A leucine in a loop of the target, the ribonuclease P protein component, stands out at this site because all three CDR loops of the starting nanobody touch it. Every structure and binding outcome here comes from computational prediction, and none from measurement.

Target: MMTLYSFSTEVRLRCAADYQGVFDGALFKVHQPHFLFLAKPSEQLQSRLGVIVAKKKVRRAHERNRIKRLARESFRLHQQQLGLLDIVVMPKIGIEAVSNADLHQQLEFAWQKLQRQAKKYQKVAVSPSLH

Starting nanobody: QWQLVESGGGLVQAGGSLRLSCTASGFTGGPYTAGWYRQTAGNEREWVAFISSSGIIFYADSVKGRFTISRDNAKNTVYLQMNSLKPEDTAVYYCATRPSGGRGSISWGQGTPVTVSS

Computed backbone of the complex, before any changes:
Amino acid sequence: MMTLYSFSTEVRLRCAADYQGVFDGALFKVHQPHFLFLAKPSEQLQSRLGVIVAKKKVRRAHERNRIKRLARESFRLHQQQLGLLDIVVMPKIGIEAVSNADLHQQLEFAWQKLQRQAKKYQKVAVSPSLH
Amino acid sequence: QWQLVESGGGLVQAGGSLRLSCTASGFTGGPYTAGWYRQTAGNEREWVAFISSSGIIFYADSVKGRFTISRDNAKNTVYLQMNSLKPEDTAVYYCATRPSGGRGSISWGQGTPVTVSS
């Protein structure tokens, strides 16, 4: 049996330095009604996710866990499309009142926007001599 | 597992150019992510450039505008064109690949040394 569905440590931002690297080096920023996304190129051969859910934004522990699970599951489903980004996701005030379906849609729109920003940021090389 | 062979390293004066190649043998298809790392003695490997399976490219700030990554899928070869080389670029350069899907192990080459003299 394979571990196909685990949100493994390889795809997590794991320490304060990882998060600080995104805050300091973010090239991409996406707003949604109840989420903020910051992203920079990953230093790994895969995209990674960190989720920051501050108590002042989300007071109830089970709601913080709900938001983390939604963000992590949505990331896992879209990881191959994201183009090697380290991403920090932060909820906005009011998110506790928002349904799972609406949050899922906001997350899906955000991944698409991040991918479009990453594609625009760079020239797609079809020859070694371009640049 | 893939066998990665780097070539193209050597000694060059500051301001010069080199082109590194990384050829995968034993690979039988499927999309993959590829990149270049470099390492100096006593330090951790640092990221230089990536090309995703869909062709999205990123560079480390220290090489942006000077280095170009590219890929020839027909030859299973990834290139790093290094222009305007600086002594700080002196390192052993490693090619790395990962099959798309995130479940394959990272494959590493054995490295090709680059020395940039001042």
């Amino acid at each position: 049996m394979m571990t196909l569905y685990s949100f493994s440590t390889e795809v997590r931002l794991r320490c304060a330095a990882d998060y600080q690297g995104v805050f300091d080096g973010a090239l991409f920023k996406v707003h949604q009604p109840h989420f903020l996304f910051l992203a920079k190129p990953s230093e790994q051969l895969q995209s990674r996710l960190g989720v920051i859910v501050a108590k002042k934004k989300v007071r109830r522990a089970h709601e913080r866990n709900r938001i983390k699970r939604l963000a992590r599951e949505s990331f896992r489903l879209h990881q191959q499309q994201l183009g090697l980004l380290d991403i920090v996701v932060m909820p906005k005030i009011g998110i506790e009142a928002v349904s799972n379906a609406d949050l899922h849609q906001q997350l899906e729109f955000a991944w698409q926007k991040l991918q479009r920003q990453a594609k625009k940021y760079q020239k797609v090389a079809v020859s070694p001599s371009l640049h | 597992q893939w066998q990665l062979v780097e070539s193209g390293g050597g000694l060059v004066q500051a301001g010069g150019s080199l082109r590194l190649s990384c050829t995968a043998s034993g690979f039988t298809g499927g999309p993959y992510t590829a990149g270049w790392y470099r390492q100096t003695a006593g330090n951790e490997r640092e990221w230089v450039a990536f090309i995703s399976s869909s062709g999205i490219i990123f560079y480390a700030d220290s090489v942006k505008g000077r280095f170009t990554i590219s890929r020839d899928n027909a030859k299973n070869t990834v290139y790093l064109q290094m222009n305007s080389l600086k002594p700080e670029d002196t390192a052993v350069y490693y090619c790395a690949t990962r099959p798309s899907g995130g479940r394959g192990s990272i494959s590493w080459g054995q490295g090709t040394p680059v020395t940039v003299s001042s």

Numbering runs sequentially along each chain, without an antibody scheme, and all mutations are in the binder. The leucine is target L45, met by binder T33, F50, R98 and I106. Binder F58 lies against target F28, P41, L85 and Y121. This starting design is the first incumbent, the running best on which each variant is built and against which it is judged.

T to G at position 33 reduces predicted binding. In CDR1, T33 rests against target L45 and L84, while the glycine variant has no reliable pose. Removing the side chain probably leaves these leucines without support.

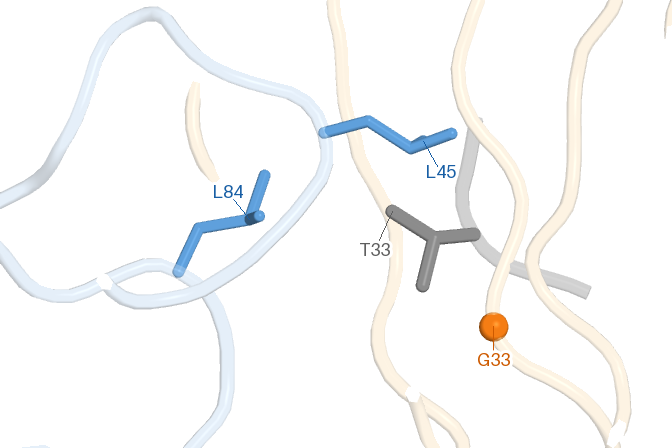
T to G at position 33 near target L45 and L84, with old side chains gray, new ones orange and target residues blue. In every panel, a dashed line is a polar contact in that particular model; the discussion ignores those that don't recur across predictions.

F to R at position 50 with Y to F at position 59 is expected to give a weaker binder. In CDR2, F50 covers target S42 through L45 and L84, whereas Y59 has no consistent partner. The variant cannot be placed with confidence. A charge beside the leucines is a plausible cause, though the mutations are not separated.

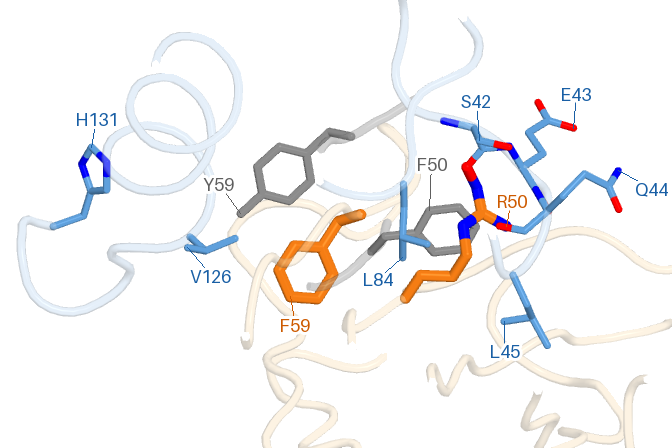
F to R at position 50 and Y to F at position 59, with target S42 through L45, L84, V126 and H131.

With G to K at position 35, predicted binding is reduced. G35 in CDR1 only grazes target L45, and lysine leaves the pose uncertain. There may be no room for a long, charged side chain.

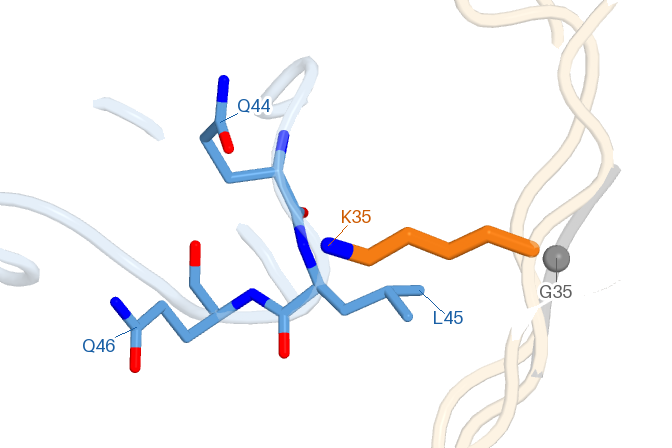
G to K at position 35, overlaid on the earlier pose beside target Q44, L45 and Q46.

T to N at position 33 improves predicted binding, and this variant becomes the incumbent. N33 keeps contact with target L45 and L84 and adds a hydrogen bond to the L45 backbone, an interaction that suits an amide and may explain the gain. The pose shifts: binder R98 gains a hydrogen bond to the target Q44 backbone, while binder F50 and I106 part from target Q44 and L45, respectively.

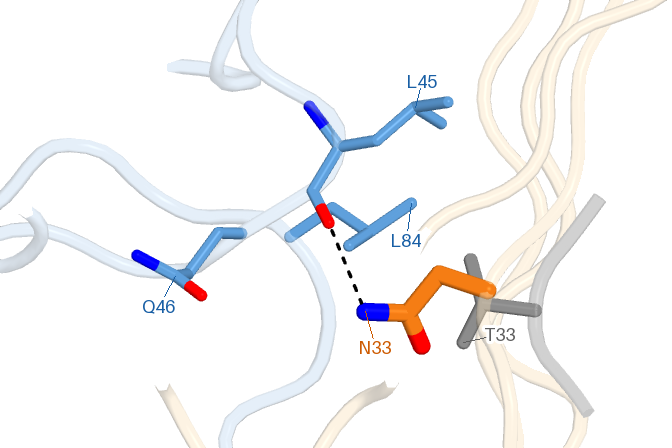
T to N at position 33, with target L45, Q46 and L84.

F to G at position 58 is predicted to be damaging. This CDR2 ring lies against target F28, P41, L85 and Y121, but glycine merely brushes target Q122. The pose moves, and the losses include binder F50's contact with target L45. Uncovering the hydrophobic patch is the likely cost.

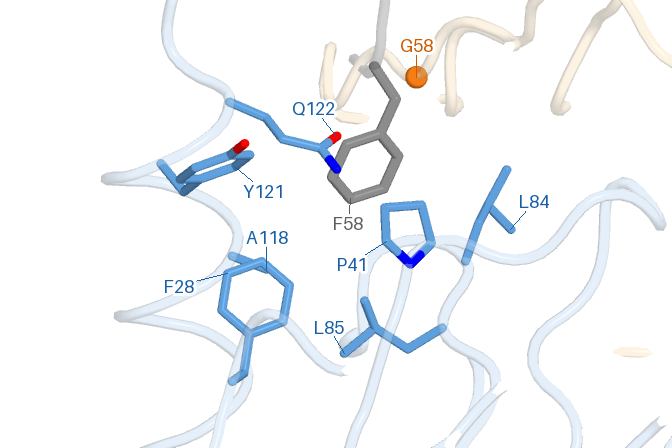
F to G at position 58, with target F28, P41, L85, Y121 and Q122.

S to H at position 52 with I to T at position 56 greatly reduces predicted binding. Both original CDR2 residues touch target G83, with S52 also meeting target L84 and I56 reaching the target helix at A118 and K119. No dependable pose emerges. Histidine may crowd the loop, or threonine may offer the helix too little nonpolar surface.

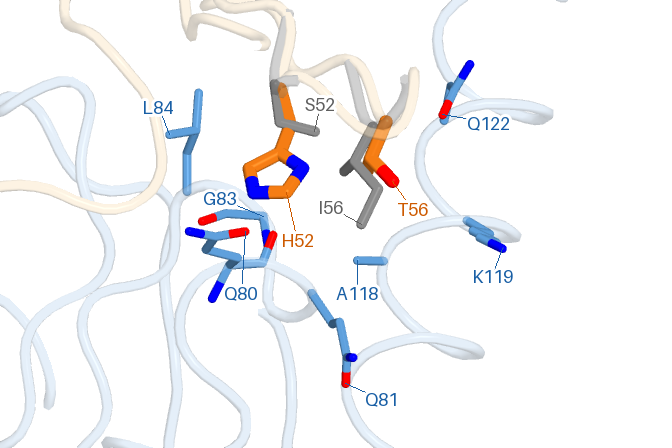
S to H at position 52 and I to T at position 56, overlaid on the earlier pose near target G83, L84, A118 and K119.

I to K at position 51 with T to I at position 97 is predicted to be tolerated, and the incumbent stays. Before and after, position 51 in CDR2 only skims target L84, as position 97 in CDR3 does target L45. Neither side chain appears to contribute much.

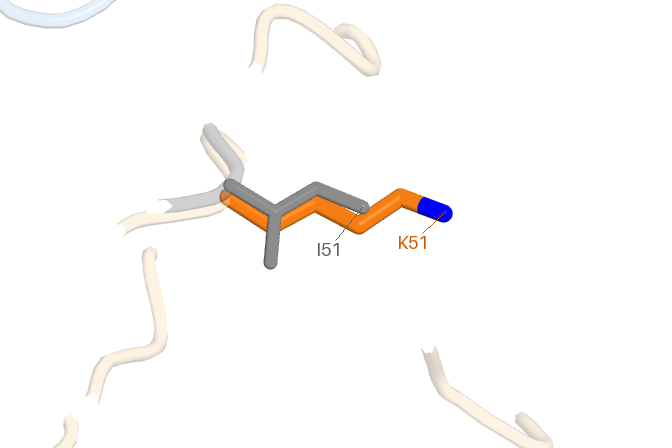
I to K at position 51, with no target residue near enough to draw.

After G to R at position 55 and G to D at position 101, predicted binding is about unchanged. In CDR2, the G55 backbone hydrogen bond to target Q122 fades to a light touch, while position 101 in CDR3 remains marginal near target Q79. Neither new charge seems to find a partner, and neither is kept.

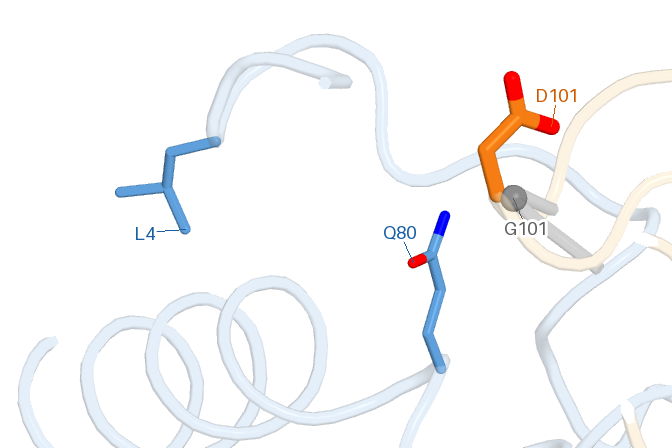
G to D at position 101, with target L4 and Q80.

F to V at position 58 is expected to bind about as well as the incumbent, which remains. Valine keeps target P41 and meets L84, giving up F28, L85 and Y121, and some neighbouring contacts also lapse. Set beside glycine, this suggests that a smaller hydrophobic group can suffice.

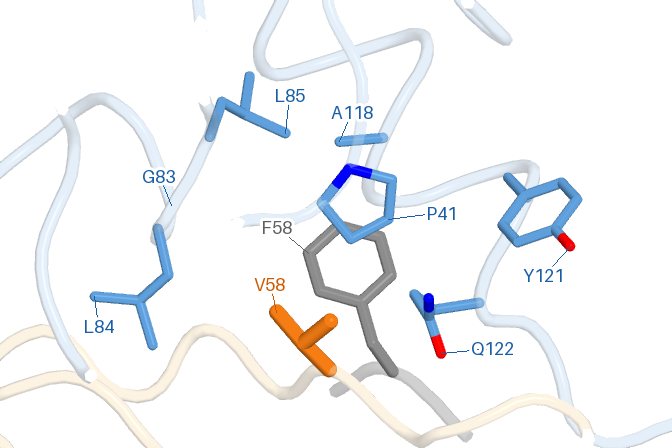
F to V at position 58, with target P41, L84, L85 and Y121.

R to S at position 98 with G to S at position 104 is expected to make a weaker binder. In CDR3, R98 lies along target L45 and Q46 and bonds to the Q44 backbone. S98 still touches L45, and both it and the binder P99 backbone hydrogen-bond to Q46, apparently without replacing arginine's reach. Position 104 stays peripheral near target E10, but may share the blame.

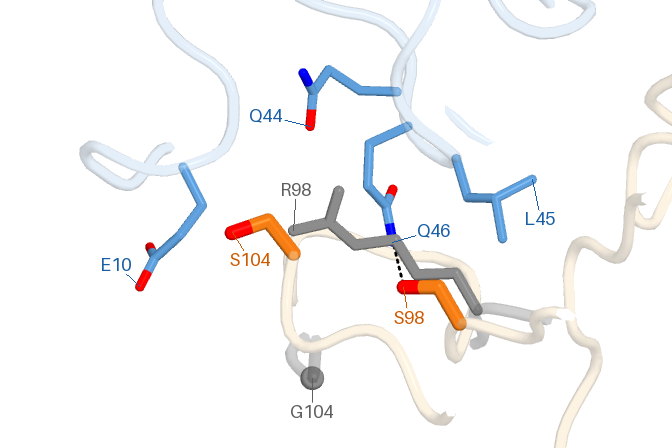
R to S at position 98 and G to S at position 104, with target E10, Q44, L45 and Q46.

N to V at position 33 with R to Q at position 98 is predicted to be severely damaging. The original residues hydrogen-bond to the target backbone at L45 and Q44, and the variant has no trustworthy placement. Valine's side chain cannot make such a bond, and glutamine is shorter than arginine, so either could matter.

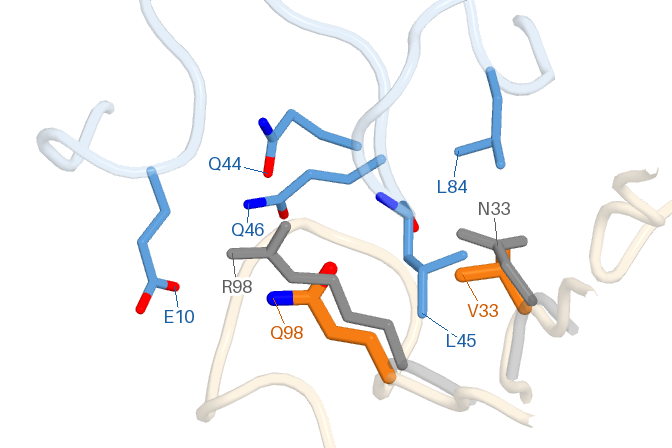
N to V at position 33 and R to Q at position 98, with target Q44, L45, Q46 and L84.

P to S at position 31 with R to D at position 103 leaves predicted binding essentially unchanged and is not carried forward. Position 31 in CDR1 still grazes target Q80, while position 103 in CDR3 trades a faint contact with target Q46 for one with S8. Such loose contact probably explains why a charge reversal passes.

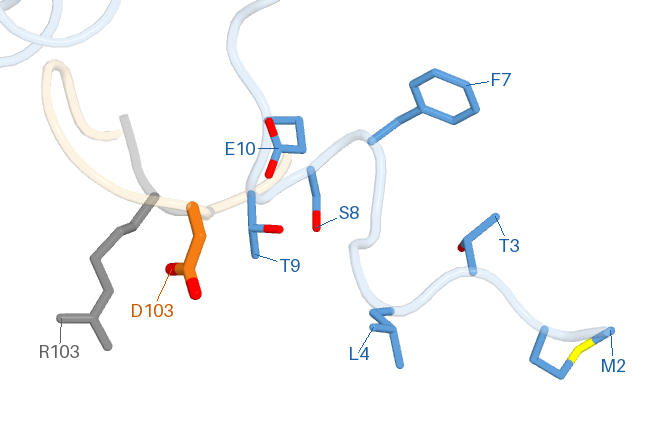
R to D at position 103, with target L4, S8 and E10.

With I to D at position 51 and F to D at position 58, predicted binding is sharply reduced. I51 hardly reaches target L84, whereas F58 covers the hydrophobic patch, and the variant's pose is unresolved. Burying a carboxylate on that patch is probably costly, though D51 could also disturb the nanobody's fold.

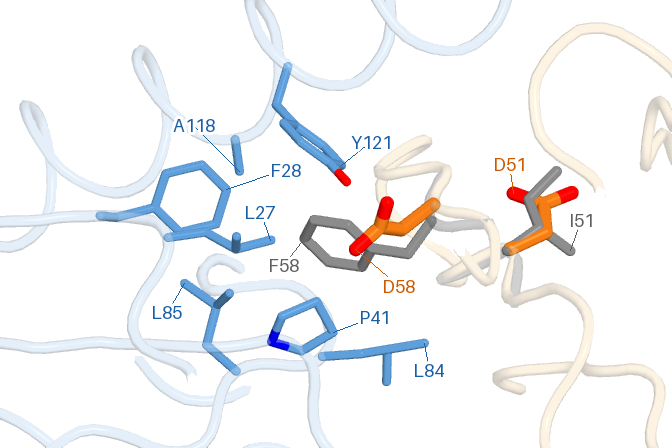
I to D at position 51 and F to D at position 58, overlaid on the earlier pose near target F28, P41, L84, L85 and Y121.

R to T at position 98 is expected to yield a much weaker binder. Where arginine spans target Q44 through Q46, threonine gives no convincing pose. This lone mutation shows that the position matters, plausibly through side-chain reach. The contacts do not explain why it fares worse than the serine variant.

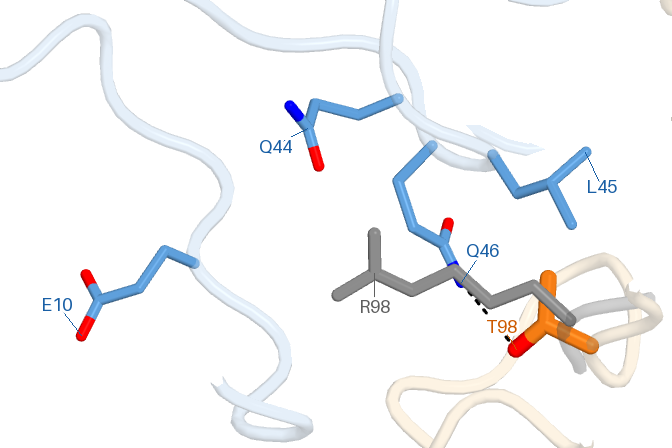
R to T at position 98, with target E10, Q44, L45 and Q46.

F to L at position 50 with S to A at position 52 greatly improves predicted binding, and both enter the incumbent. L50 only lightly touches target S42, E43, L45 and L84, which F50 presses against. A52 keeps serine's contacts with target G83 and L84, and binder I57 loses a backbone hydrogen bond to target Q122. These contacts do not account for the gain. Less crowding or a better nonpolar match is possible, and neither mutation can be credited alone.

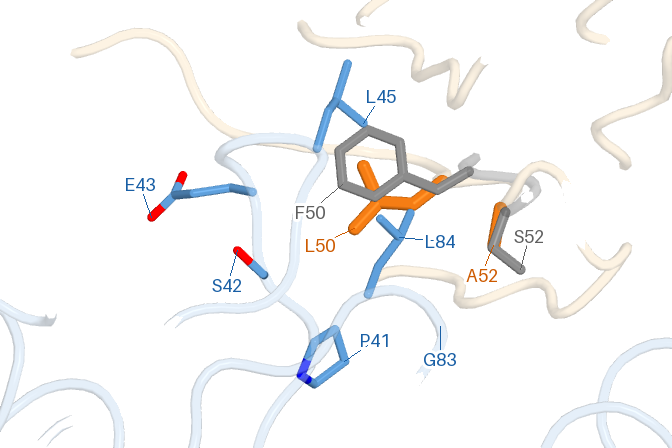
F to L at position 50 and S to A at position 52, with target P41, S42, E43, L45, G83 and L84.

Y to L at position 59 is predicted to be tolerated, without displacing the incumbent. Tyrosine's contact with target A125 gives way to a hydrogen bond from the L59 backbone to target Y121, and binder I57 regains its bond to target Q122. The changes may offset each other.

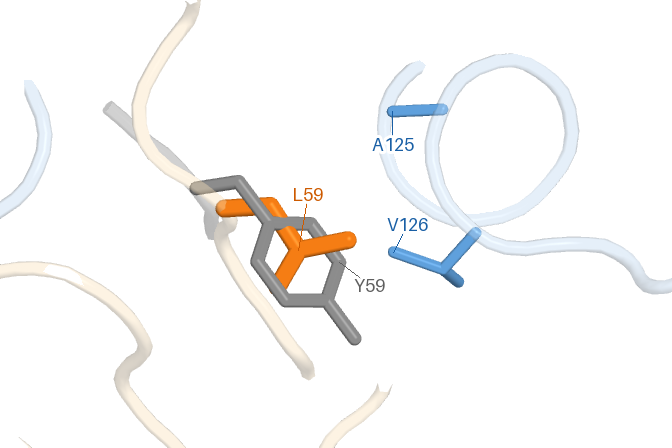
Y to L at position 59, with target A125 and V126.

R to S at position 98 with G to I at position 101 reduces predicted binding. Hydrogen bonds from binder S98 and P99 to target Q46 again replace the bond to the target Q44 backbone. I101 settles against target L4 and Q80, which glycine only brushes, but this seems insufficient to offset losing arginine.

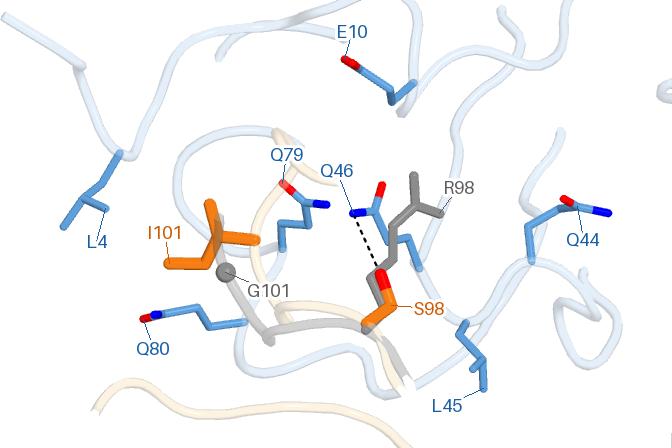
R to S at position 98 and G to I at position 101, with target L4, Q44, L45, Q46 and Q80.

With G to T at position 101, predicted binding is about unchanged, and the incumbent holds. Glycine skims target T3, L4 and Q80, and threonine makes no lasting contact, as fits a position on the interface's edge.

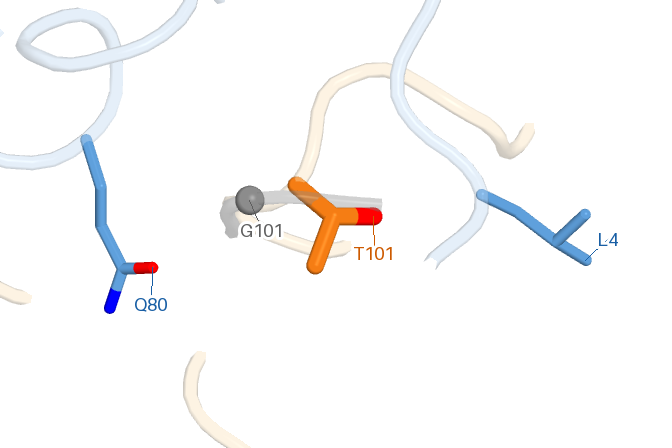
G to T at position 101, with target L4 and Q80.

The best design carries T to N at position 33, F to L at position 50 and S to A at position 52. Its interface is confidently modelled, and it is expected to be a much stronger binder than the start.

Final nanobody: QWQLVESGGGLVQAGGSLRLSCTASGFTGGPYNAGWYRQTAGNEREWVALIASSGIIFYADSVKGRFTISRDNAKNTVYLQMNSLKPEDTAVYYCATRPSGGRGSISWGQGTPVTVSS

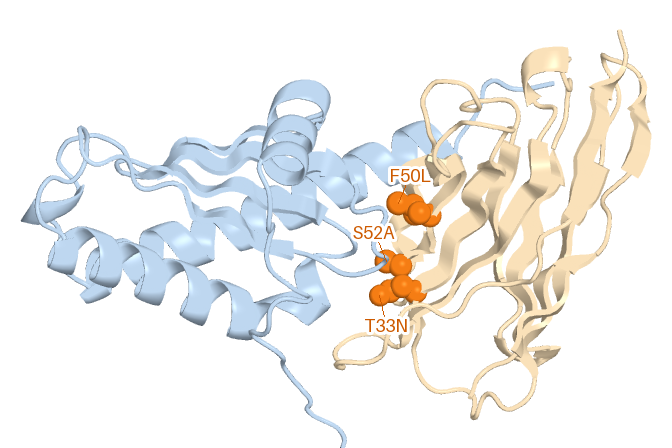
The final complex, with the target pale blue, the binder pale orange and side chains that differ from the start as orange spheres.

The predictions favor a binder that hydrogen-bonds to the target loop's backbone, with N33 meeting target L45, R98 meeting target Q44 and framework Y37, never varied here, meeting target E43. They also favor nonpolar CDR2 side chains: leucine at 50 paired with alanine at 52 beside target L84, and phenylalanine or valine at 58 against target P41. Binder I56, I57 and K64 extend the interface along the target helix, though their individual worth is untested.

The predictions argue against glycine at binder position 33 or 58, lysine at 35 and shortening R98. Paired mutations also cast doubt on charge at 50 or 58, bulk at 52, valine at 33 and threonine at 56. Peripheral positions such as 31, 97, 101 and 103 accept some changes but show no predicted gain.